Q: The starting design is an 89-residue minibinder against the CUB domain of human Signal peptide, CUB and EGF-like domain-containing protein 3.

Target: CGGELGEFTGYIESPNYPGNYPAGVECIWNINPPPKRKILIVVPEIFLPSEDECGDVLVMRKNSSPSSITTYETCQTYERPIAFTARSRKLWINFKTSEANSARGFQIPYVTY

Binder: ATLDTLRRELRDAYLYVSPAVATTILPALAEILPPLPPLRRRRRRRRIRRVLRRFVESIRRARRRNPRLTTTQLWRRLLRFIAEFVRRP

Predicted complex (target, then binder):
Amino acid sequence: CGGELGEFTGYIESPNYPGNYPAGVECIWNINPPPKRKILIVVPEIFLPSEDECGDVLVMRKNSSPSSITTYETCQTYERPIAFTARSRKLWINFKTSEANSARGFQIPYVTY
Amino acid sequence: ATLDTLRRELRDAYLYVSPAVATTILPALAEILPPLPPLRRRRRRRRIRRVLRRFVESIRRARRRNPRLTTTQLWRRLLRFIAEFVRRP
């Protein structure tokens, strides 16, 4: 799981989607749009197991630096679509799961424009 | 295109969007949907509407084959449909 995404459109997804993702994995994606393009991202829904512990986390930032501005972060199930535009040249996306519980996860499309 | 027009066209494709989501995607769609050479405003509006109608027809065909299309599958299809206009010369 993970990788470099340089096409005009695509998606990221948890391993095994729409089945349950495995415990104890870390996926890293980088969306690298062509110069001067923006990224529209839509999270249609996301299924994560625990509301209490925040063990499985999806984070989107401008880059891998912890000080980088976080565009989106969740460790809870959310069944209503959200959308945002990233204006950076890159979008770094990290999905890290705990050794416990799993869930269906996500499939998140994007388009550059 | 106005926010209400966008939300109505997407609802016709069985894709329900909140006002907050619409205000995020509307600027993106406005920049993407008319990728053609400059046209008069009226012609541009007709082209945008025609594109959205093609999307609606595409979804109706897909739902006949799979009546249980998920929200994720609908959004994937919308973004893929839009991306085809970004790539056209």
């Amino acid at each position: 799981c993970g990788g470099e995404l340089g096409e005009f459109t695509g998606y990221i997804e948890s391993p095994n989607y729409p089945g349950n993702y495995p415990a104890g994995v870390e996926c890293i994606w980088n969306i690298n749009p062509p110069p001067k393009r923006k990224i529209l991202i839509v999270v249609p829904e996301i299924f994560l197991p625990s509301e209490d512990e925040c063990g499985d986390v999806l984070v989107m930032r401008k880059n891998s630096s912890p000080s980088s501005i976080t565009t989106y972060e969740t460790c809870q199930t959310y069944e209503r679509p959200i959308a945002f535009t990233a204006r950076s040249r890159k979008l770094w996306i990290n999905f890290k799961t705990s050794e416990a519980n799993s869930a269906r996860g996500f499939q998140i499309p994007y388009v550059t424009y | 295109a106005t926010l209400d027009t966008l939300r109505r066209e997407l609802r016709d494709a069985y894709l329900y969007v909140s006002p907050a989501v619409a205000t995020t995607i509307l600027p993106a769609l406005a920049e993407i949907l008319p990728p053609l050479p400059p046209l008069r405003r009226r012609r541009r509006r007709r082209r945008i509407r025609r594109v959205l109608r093609r999307f609606v027809e595409s979804i109706r065909r897909a739902r006949r084959r799979n009546p249980r299309l998920t929200t994720t599958q609908l959004w994937r299809r919308l973004l893929r449909f839009i991306a085809e206009f970004v790539r056209r010369p």

How does it sit?

A: Binder helices 2 and 4 lie across the target's strands and neighbouring loops. On helix 2, Val21, Thr24 and Ile25 cover target Ile82, Ala83, Phe84 and Leu40, while Ala28, Glu31 and Ile32 gather around target Tyr113. On helix 4, Thr72, Trp75, Arg76 and Leu79 meet a surface including target Val42, Pro44, Gln107 and Pro109, and Ala83 and Arg87 reach target Thr9 and Phe8. All structures and outcomes here come from computed predictions, not measurements.

Q: If the binder carried p.Trp75Met, would binding get stronger?

A: No, it is predicted to weaken sharply. Binder Trp75 rests against target Val42, Pro44 and Pro81. With methionine, no reliable pose emerges, perhaps because a thin chain cannot replace the broad ring.

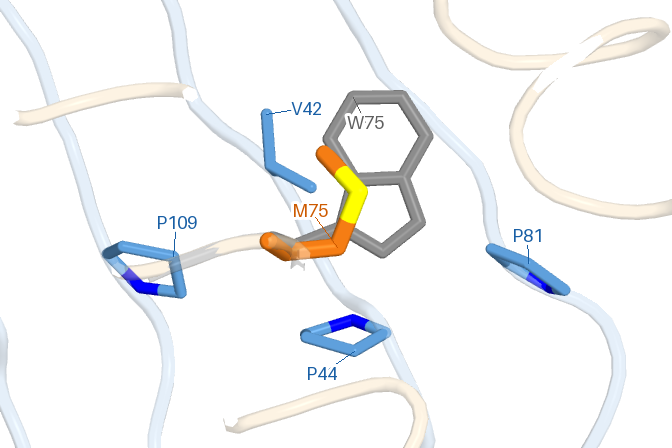
Binder p.Trp75Met by target Val42, Pro44 and Pro81, with the old side chain gray, the new orange and target residues blue. These views use one predicted model apiece and draw its polar contacts as dashes; only those that persist from model to model count as bonds in the text.

Q: Is binding lower or higher after p.Glu31Arg?

A: Much lower, by prediction. Binder Glu31 forms a salt bridge with target Lys38 and touches target Tyr113. The variant cannot be placed with confidence; reversing the charge plausibly turns attraction into repulsion.

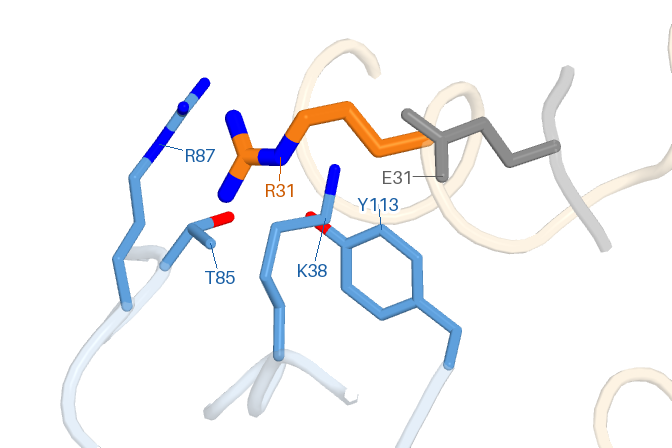
Binder p.Glu31Arg, overlaid on the earlier pose, by target Lys38 and Tyr113.

Q: Imagine changing only p.Leu79Tyr. How would affinity compare?

A: Predicted affinity is far lower. Binder Leu79 nestles among target Val42, Pro109, Tyr110 and Val111. Tyrosine leaves the pose uncertain, suggesting that a rigid, polar-tipped ring fits this hydrophobic patch poorly.

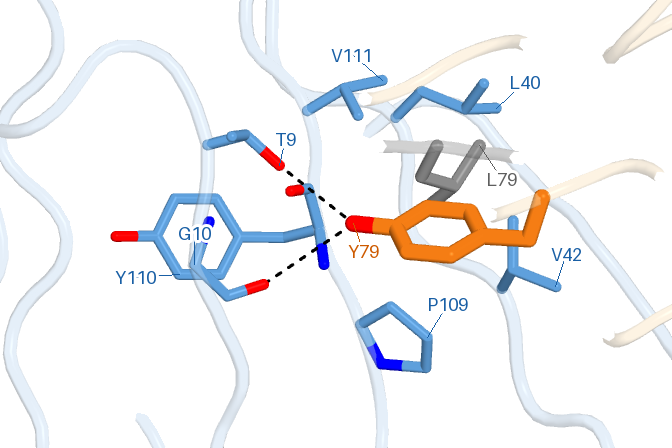
Binder p.Leu79Tyr by target Val42, Pro109, Tyr110 and Val111.

Q: Is p.Trp75Leu an upgrade?

A: No, a large predicted downgrade, with no dependable pose. Leucine is hydrophobic but probably too small to span target Val42, Pro44 and Pro81 as tryptophan does.

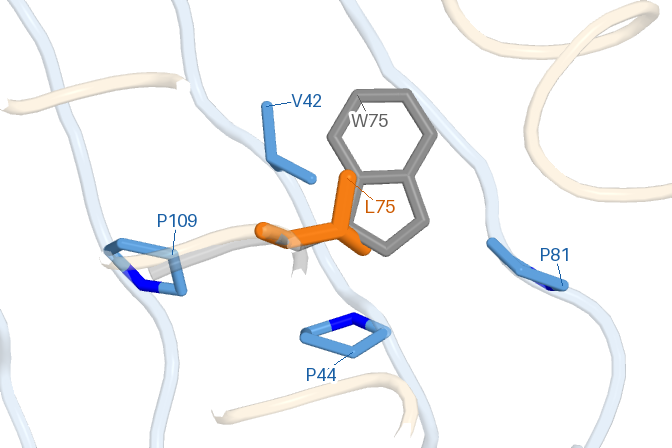
Binder p.Trp75Leu by target Val42, Pro44 and Pro81.

Q: Is p.Leu39Arg predicted to strengthen or weaken binding?

A: Neither; predicted binding stays about the same. This binder loop position makes no lasting target contact with either side chain, and the mutation is not kept.

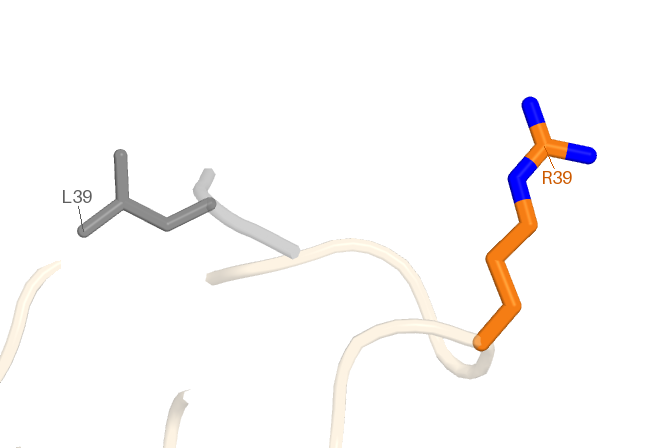
Binder p.Leu39Arg, with the old binder overlaid on the new pose and no target residue close enough to draw.

Q: Would p.Thr70Asn make binding stronger?

A: No, it is expected to weaken. Neither residue, in the loop just before binder helix 4, steadily touches the target, so the contacts do not explain the loss.

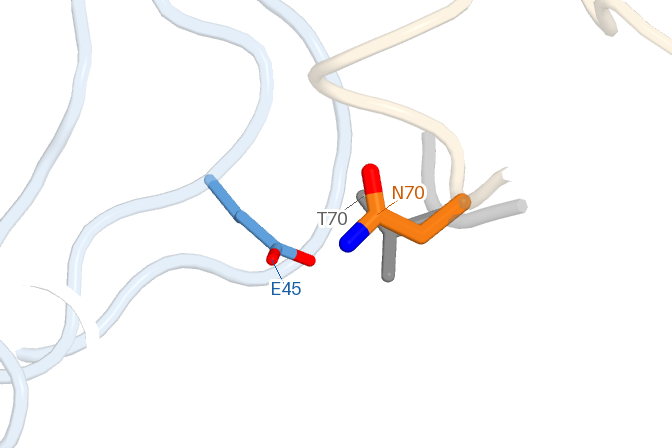
Binder p.Thr70Asn by target Glu45.

Q: Is binding lower or higher after p.Leu79Met?

A: Higher, by prediction, making this the best design so far. Methionine keeps leucine's contacts and also reaches target Leu40, probably because its longer, flexible chain follows the hydrophobic surface. Nearby, binder Thr71 now touches target Pro44, and binder Thr72 adds packing and a backbone hydrogen bond with target Glu45.

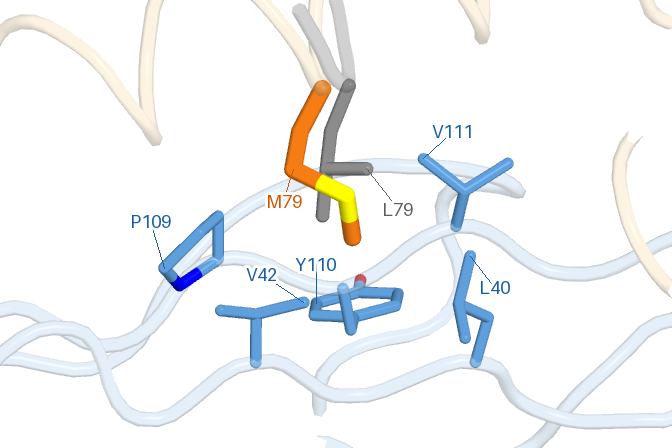
Binder p.Leu79Met by target Leu40, Val42, Pro109 and Val111.

Q: Imagine that design differing only by p.Arg76Leu. How would affinity compare?

A: Predicted affinity is roughly unchanged, so arginine stays. Leucine still lies against target Gln107 and Pro109, but loses target Tyr11 and the hydrogen bond to target Gln107. That bond appears dispensable here.

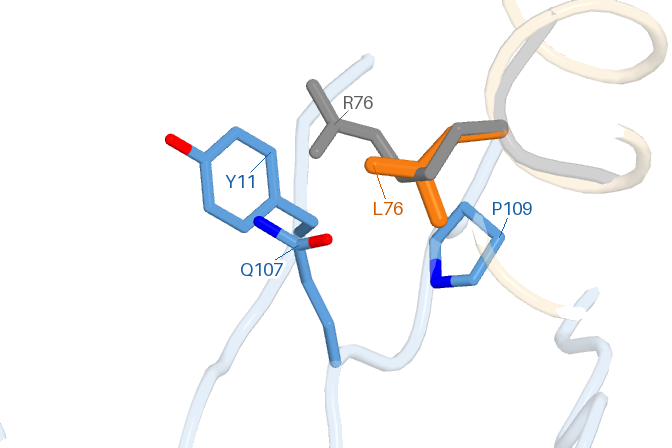
Binder p.Arg76Leu by target Tyr11, Gln107 and Pro109.

Q: Is p.Tyr16Leu + p.Ile32Val + p.Pro89Glu an upgrade?

A: No, a steep predicted downgrade. In the binder's loops, position 16 loses its glancing contact with target Arg80 and Pro81, and position 89 leaves target Phe8 and Pro34. Binder Val32 keeps target Tyr113 and adds target Leu40, but binder Val21 and Thr24 lose their hold on target Ile82, Ala83 and Phe84. No single mutation can be blamed.

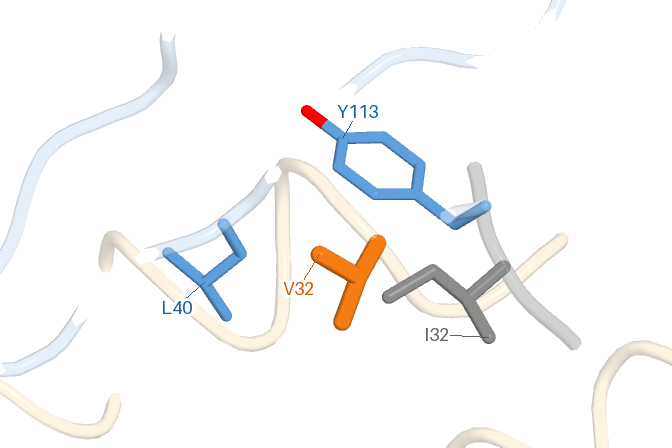
Binder p.Ile32Val by target Leu40 and Tyr113, with the old binder overlaid on the new pose.

Q: Should p.Ala28Leu strengthen or weaken binding?

A: It is predicted to weaken it greatly. Leucine touches target Leu40 and Tyr113, as alanine does, but binder Glu31 loses target Tyr113 and binder Thr72 loses its backbone hydrogen bond to target Glu45. Leucine may be bulky enough to shift the binder.

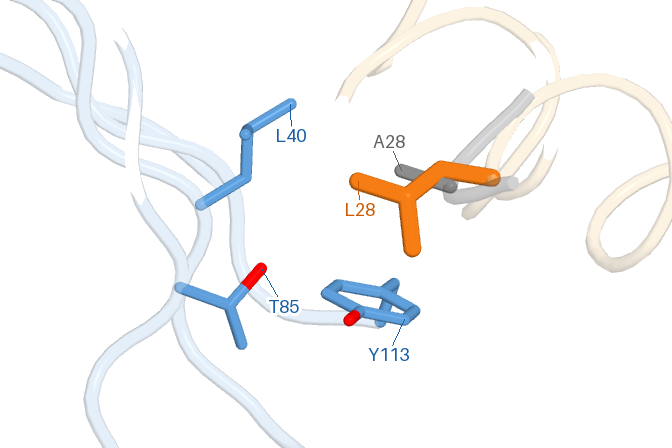
Binder p.Ala28Leu by target Leu40, Thr85 and Tyr113.

Q: If the binder carried p.Thr2Val + p.Leu78Phe + p.Val86Gln, would binding get stronger?

A: Yes, modelled binding strengthens, and all three carry forward. On helix 4, binder position 86 trades packing against target Phe8 for hydrogen bonds to target Arg37 and the backbone of target Thr112. Binder positions 2 and 78 have no persistent target contact before or after. Binder Ile25 and Thr71 lose target Leu40 and Pro44 respectively, and the backbone bond to target Glu45 goes. Glutamine's amide may outweigh those losses, but this round does not isolate it.

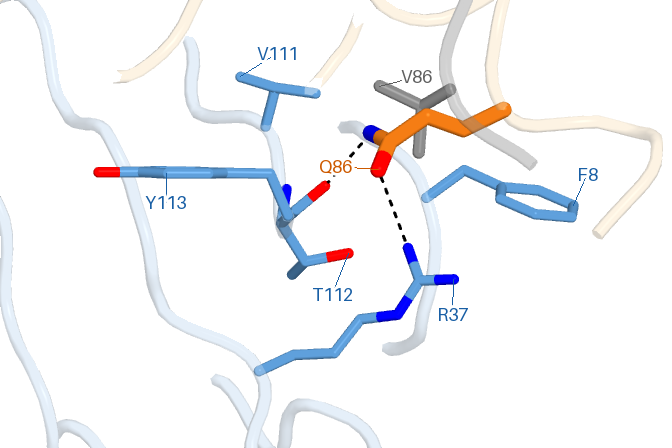
Binder p.Val86Gln by target Phe8, Arg37 and Thr112.

Q: On this background, is binding lower or higher after p.Trp75Met?

A: Far lower, as computed. Methionine holds target Val42 but gives up target Pro44 and Pro81, and binder Thr72 loses its hydrogen bond to target Glu45. Prolines pack well against aromatic faces, which may be what is missing.

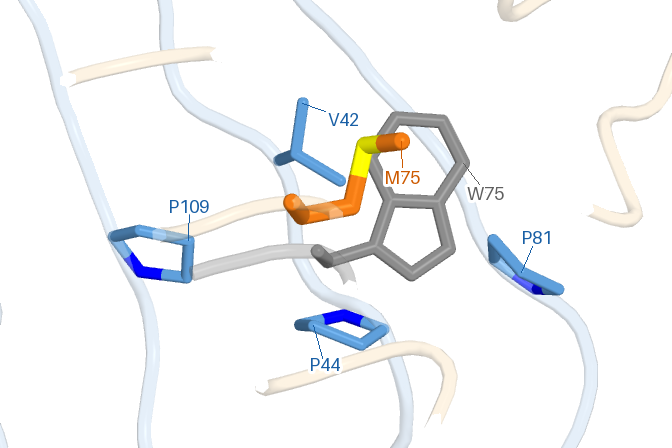
Binder p.Trp75Met by target Val42, Pro44 and Pro81.

Q: Imagine the best design so far with p.Ala28Gly + p.Arg76Tyr + p.Gln86Met. How would affinity compare?

A: Expected affinity is much lower. Binder Gly28 loses target Leu40 and only grazes target Tyr113. Binder Tyr76 retains just target Tyr11, and binder Met86 touches target Tyr113 without glutamine's hydrogen bonds. Binder Ile82 gains target Val111, but each mutated site gives something up, and their shares cannot be separated.

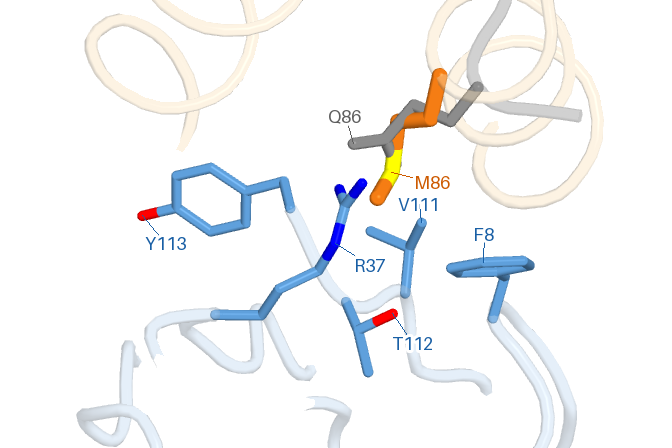
Binder p.Gln86Met by target Arg37, Thr112 and Tyr113.

Q: Is p.Ala28Val an upgrade?

A: Yes, a predicted upgrade, and it is kept. Valine still meets target Leu40 and Tyr113, perhaps filling space that alanine leaves and leucine overfills. Binder Val21, Met79 and Ile82 gain target Ala83, Ile41 and Val111 respectively, while binder Ile32 loosens from target Tyr113 and binder Thr72 loses its hydrogen bond to target Glu45.

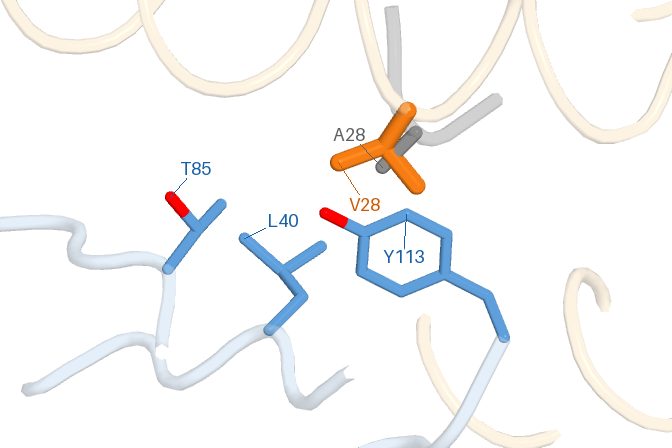
Binder p.Ala28Val by target Leu40, Thr85 and Tyr113.

Q: With that valine in place, does p.Trp75Met strengthen or weaken binding?

A: It is predicted to weaken it severely. Methionine reaches target Val42 and Pro44 but misses target Pro81, and binder Met79 slips off target Ile41. The ring's breadth again seems to matter.

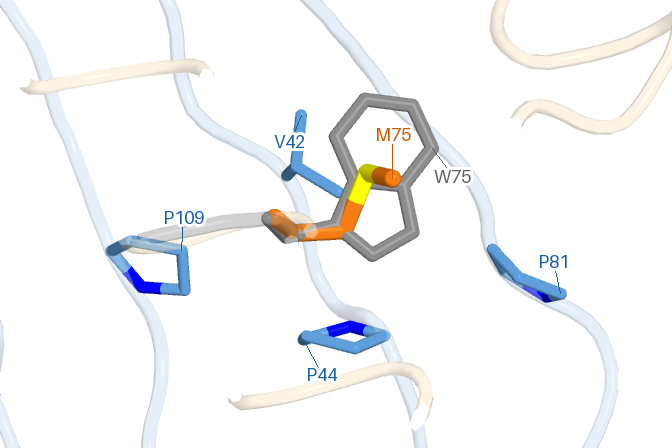
Binder p.Trp75Met by target Val42, Pro44 and Pro81.

Q: Would p.Met79Gln make binding stronger?

A: No, predicted binding falls sharply. Glutamine keeps target Pro109 and Val111, touches target Thr9 and hydrogen-bonds to the backbone of target Gly10 and Tyr110, but abandons target Leu40, Ile41 and Val42. Binder Thr72 regains bonds to target Glu45, while binder Gln86 loses target Arg37 and Tyr113. The new polar bonds apparently cannot repay the lost hydrophobic packing.

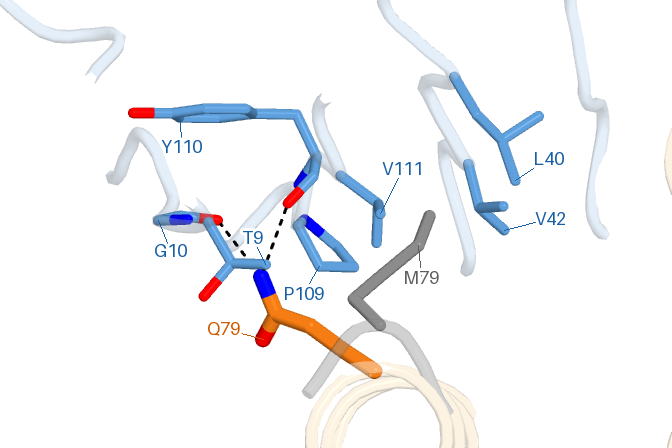
Binder p.Met79Gln by target Gly10, Leu40, Val42 and Tyr110.

Q: Is binding lower or higher after p.Thr71Val + p.Trp75Met + p.Ile82Met?

A: Much lower, by prediction. Binder Val71 picks up target Pro44 and Pro81, which binder Met75 leaves as it settles against target Val42 and Pro109. Binder Met82 keeps target Val111. Helix 2 gains contacts, but binder Thr72 loses target Pro44 and Gln107, and binder Arg76 loses target Tyr11. The result resembles p.Trp75Met alone, so covering the prolines from elsewhere seems no substitute.

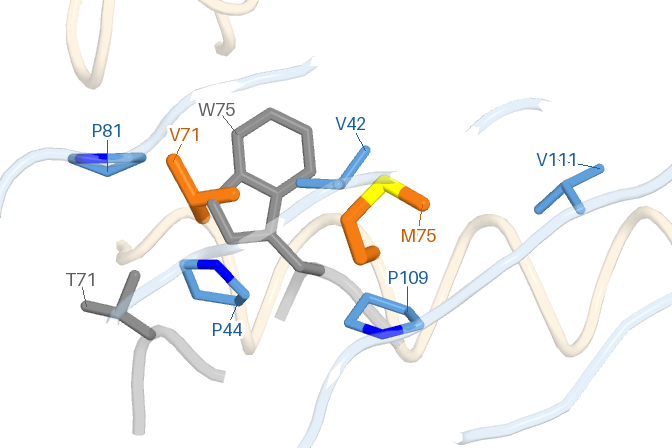
Binder p.Thr71Val + p.Trp75Met by target Val42, Pro44, Pro81 and Pro109.

Q: Imagine changing only p.Ala83Glu. How would affinity compare?

A: Modelled affinity is comparable, so alanine stays. Glutamate keeps target Thr9 and adds target Phe8, but forms no salt bridge, which may be why little changes.

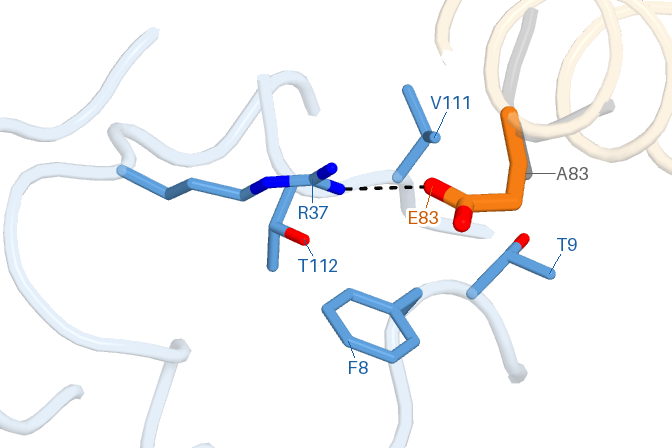
Binder p.Ala83Glu by target Phe8, Thr9 and Arg37.

Q: Is p.Ile32Val + p.Arg76Trp + p.Ala83Leu an upgrade?

A: No, a predicted downgrade. Binder Val32 sits more firmly against target Tyr113, and binder Leu83 adds target Phe8. However, binder Trp76 keeps target Tyr11 and Pro109 while losing target Gln107 entirely, and binder Val21 loses target Ala83. Which mutation is responsible is unresolved.

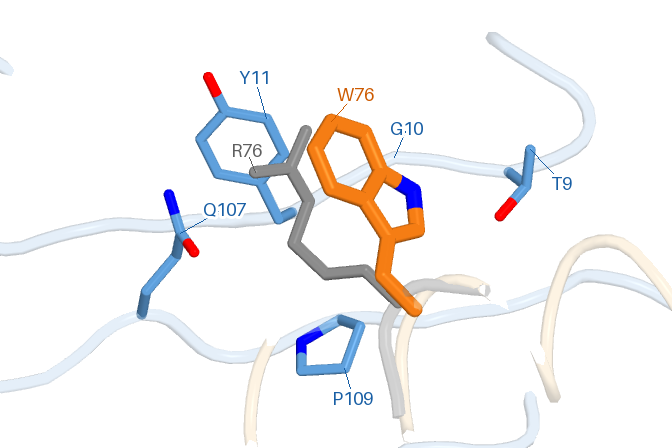
Binder p.Arg76Trp by target Tyr11, Gln107 and Pro109.

Q: Which design comes out best overall?

A: The one carrying p.Thr2Val + p.Ala28Val + p.Leu78Phe + p.Leu79Met + p.Val86Gln. It is predicted to bind far better than the start, with a confidently modelled interface.

Its sequence: AVLDTLRRELRDAYLYVSPAVATTILPVLAEILPPLPPLRRRRRRRRIRRVLRRFVESIRRARRRNPRLTTTQLWRRFMRFIAEFQRRP

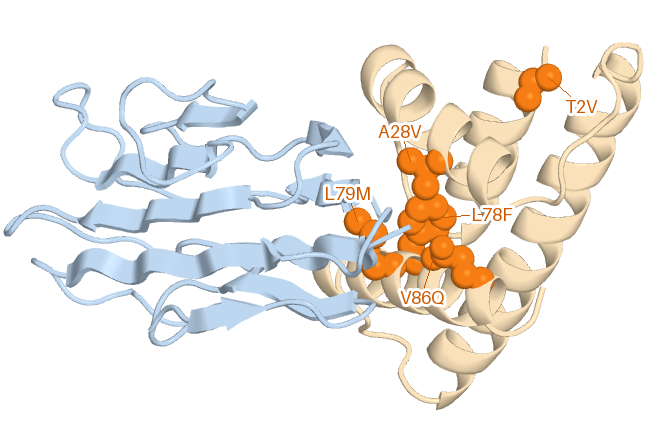
The final complex, with the target pale blue, the binder pale orange and side chains that differ from the start as orange spheres.

Q: What does this target want from a binder?

A: The predictions favor a closely fitted hydrophobic centre. That means tryptophan at binder position 75 over target Val42, Pro44 and Pro81; flexible methionine at 79 across target Leu40 to Val42 and Pro109 to Val111; and compact valine at 28 against target Leu40 and Tyr113. Binder Val21 and Thr24 extend the packing along target Ile82 to Phe84.

Around that centre, they favor glutamate at binder position 31 facing target Lys38, and probably glutamine at 86 for target Arg37 and Thr112, though it is never tested alone. Binder position 76 tolerates leucine and 83 tolerates glutamate, without gain.

On the binder, they disfavor smaller aliphatic chains at 75, tyrosine or glutamine at 79, leucine at 28, a reversed charge at 31 and asparagine at 70. Extra hydrogen bonds appear a poor trade when they cost central packing.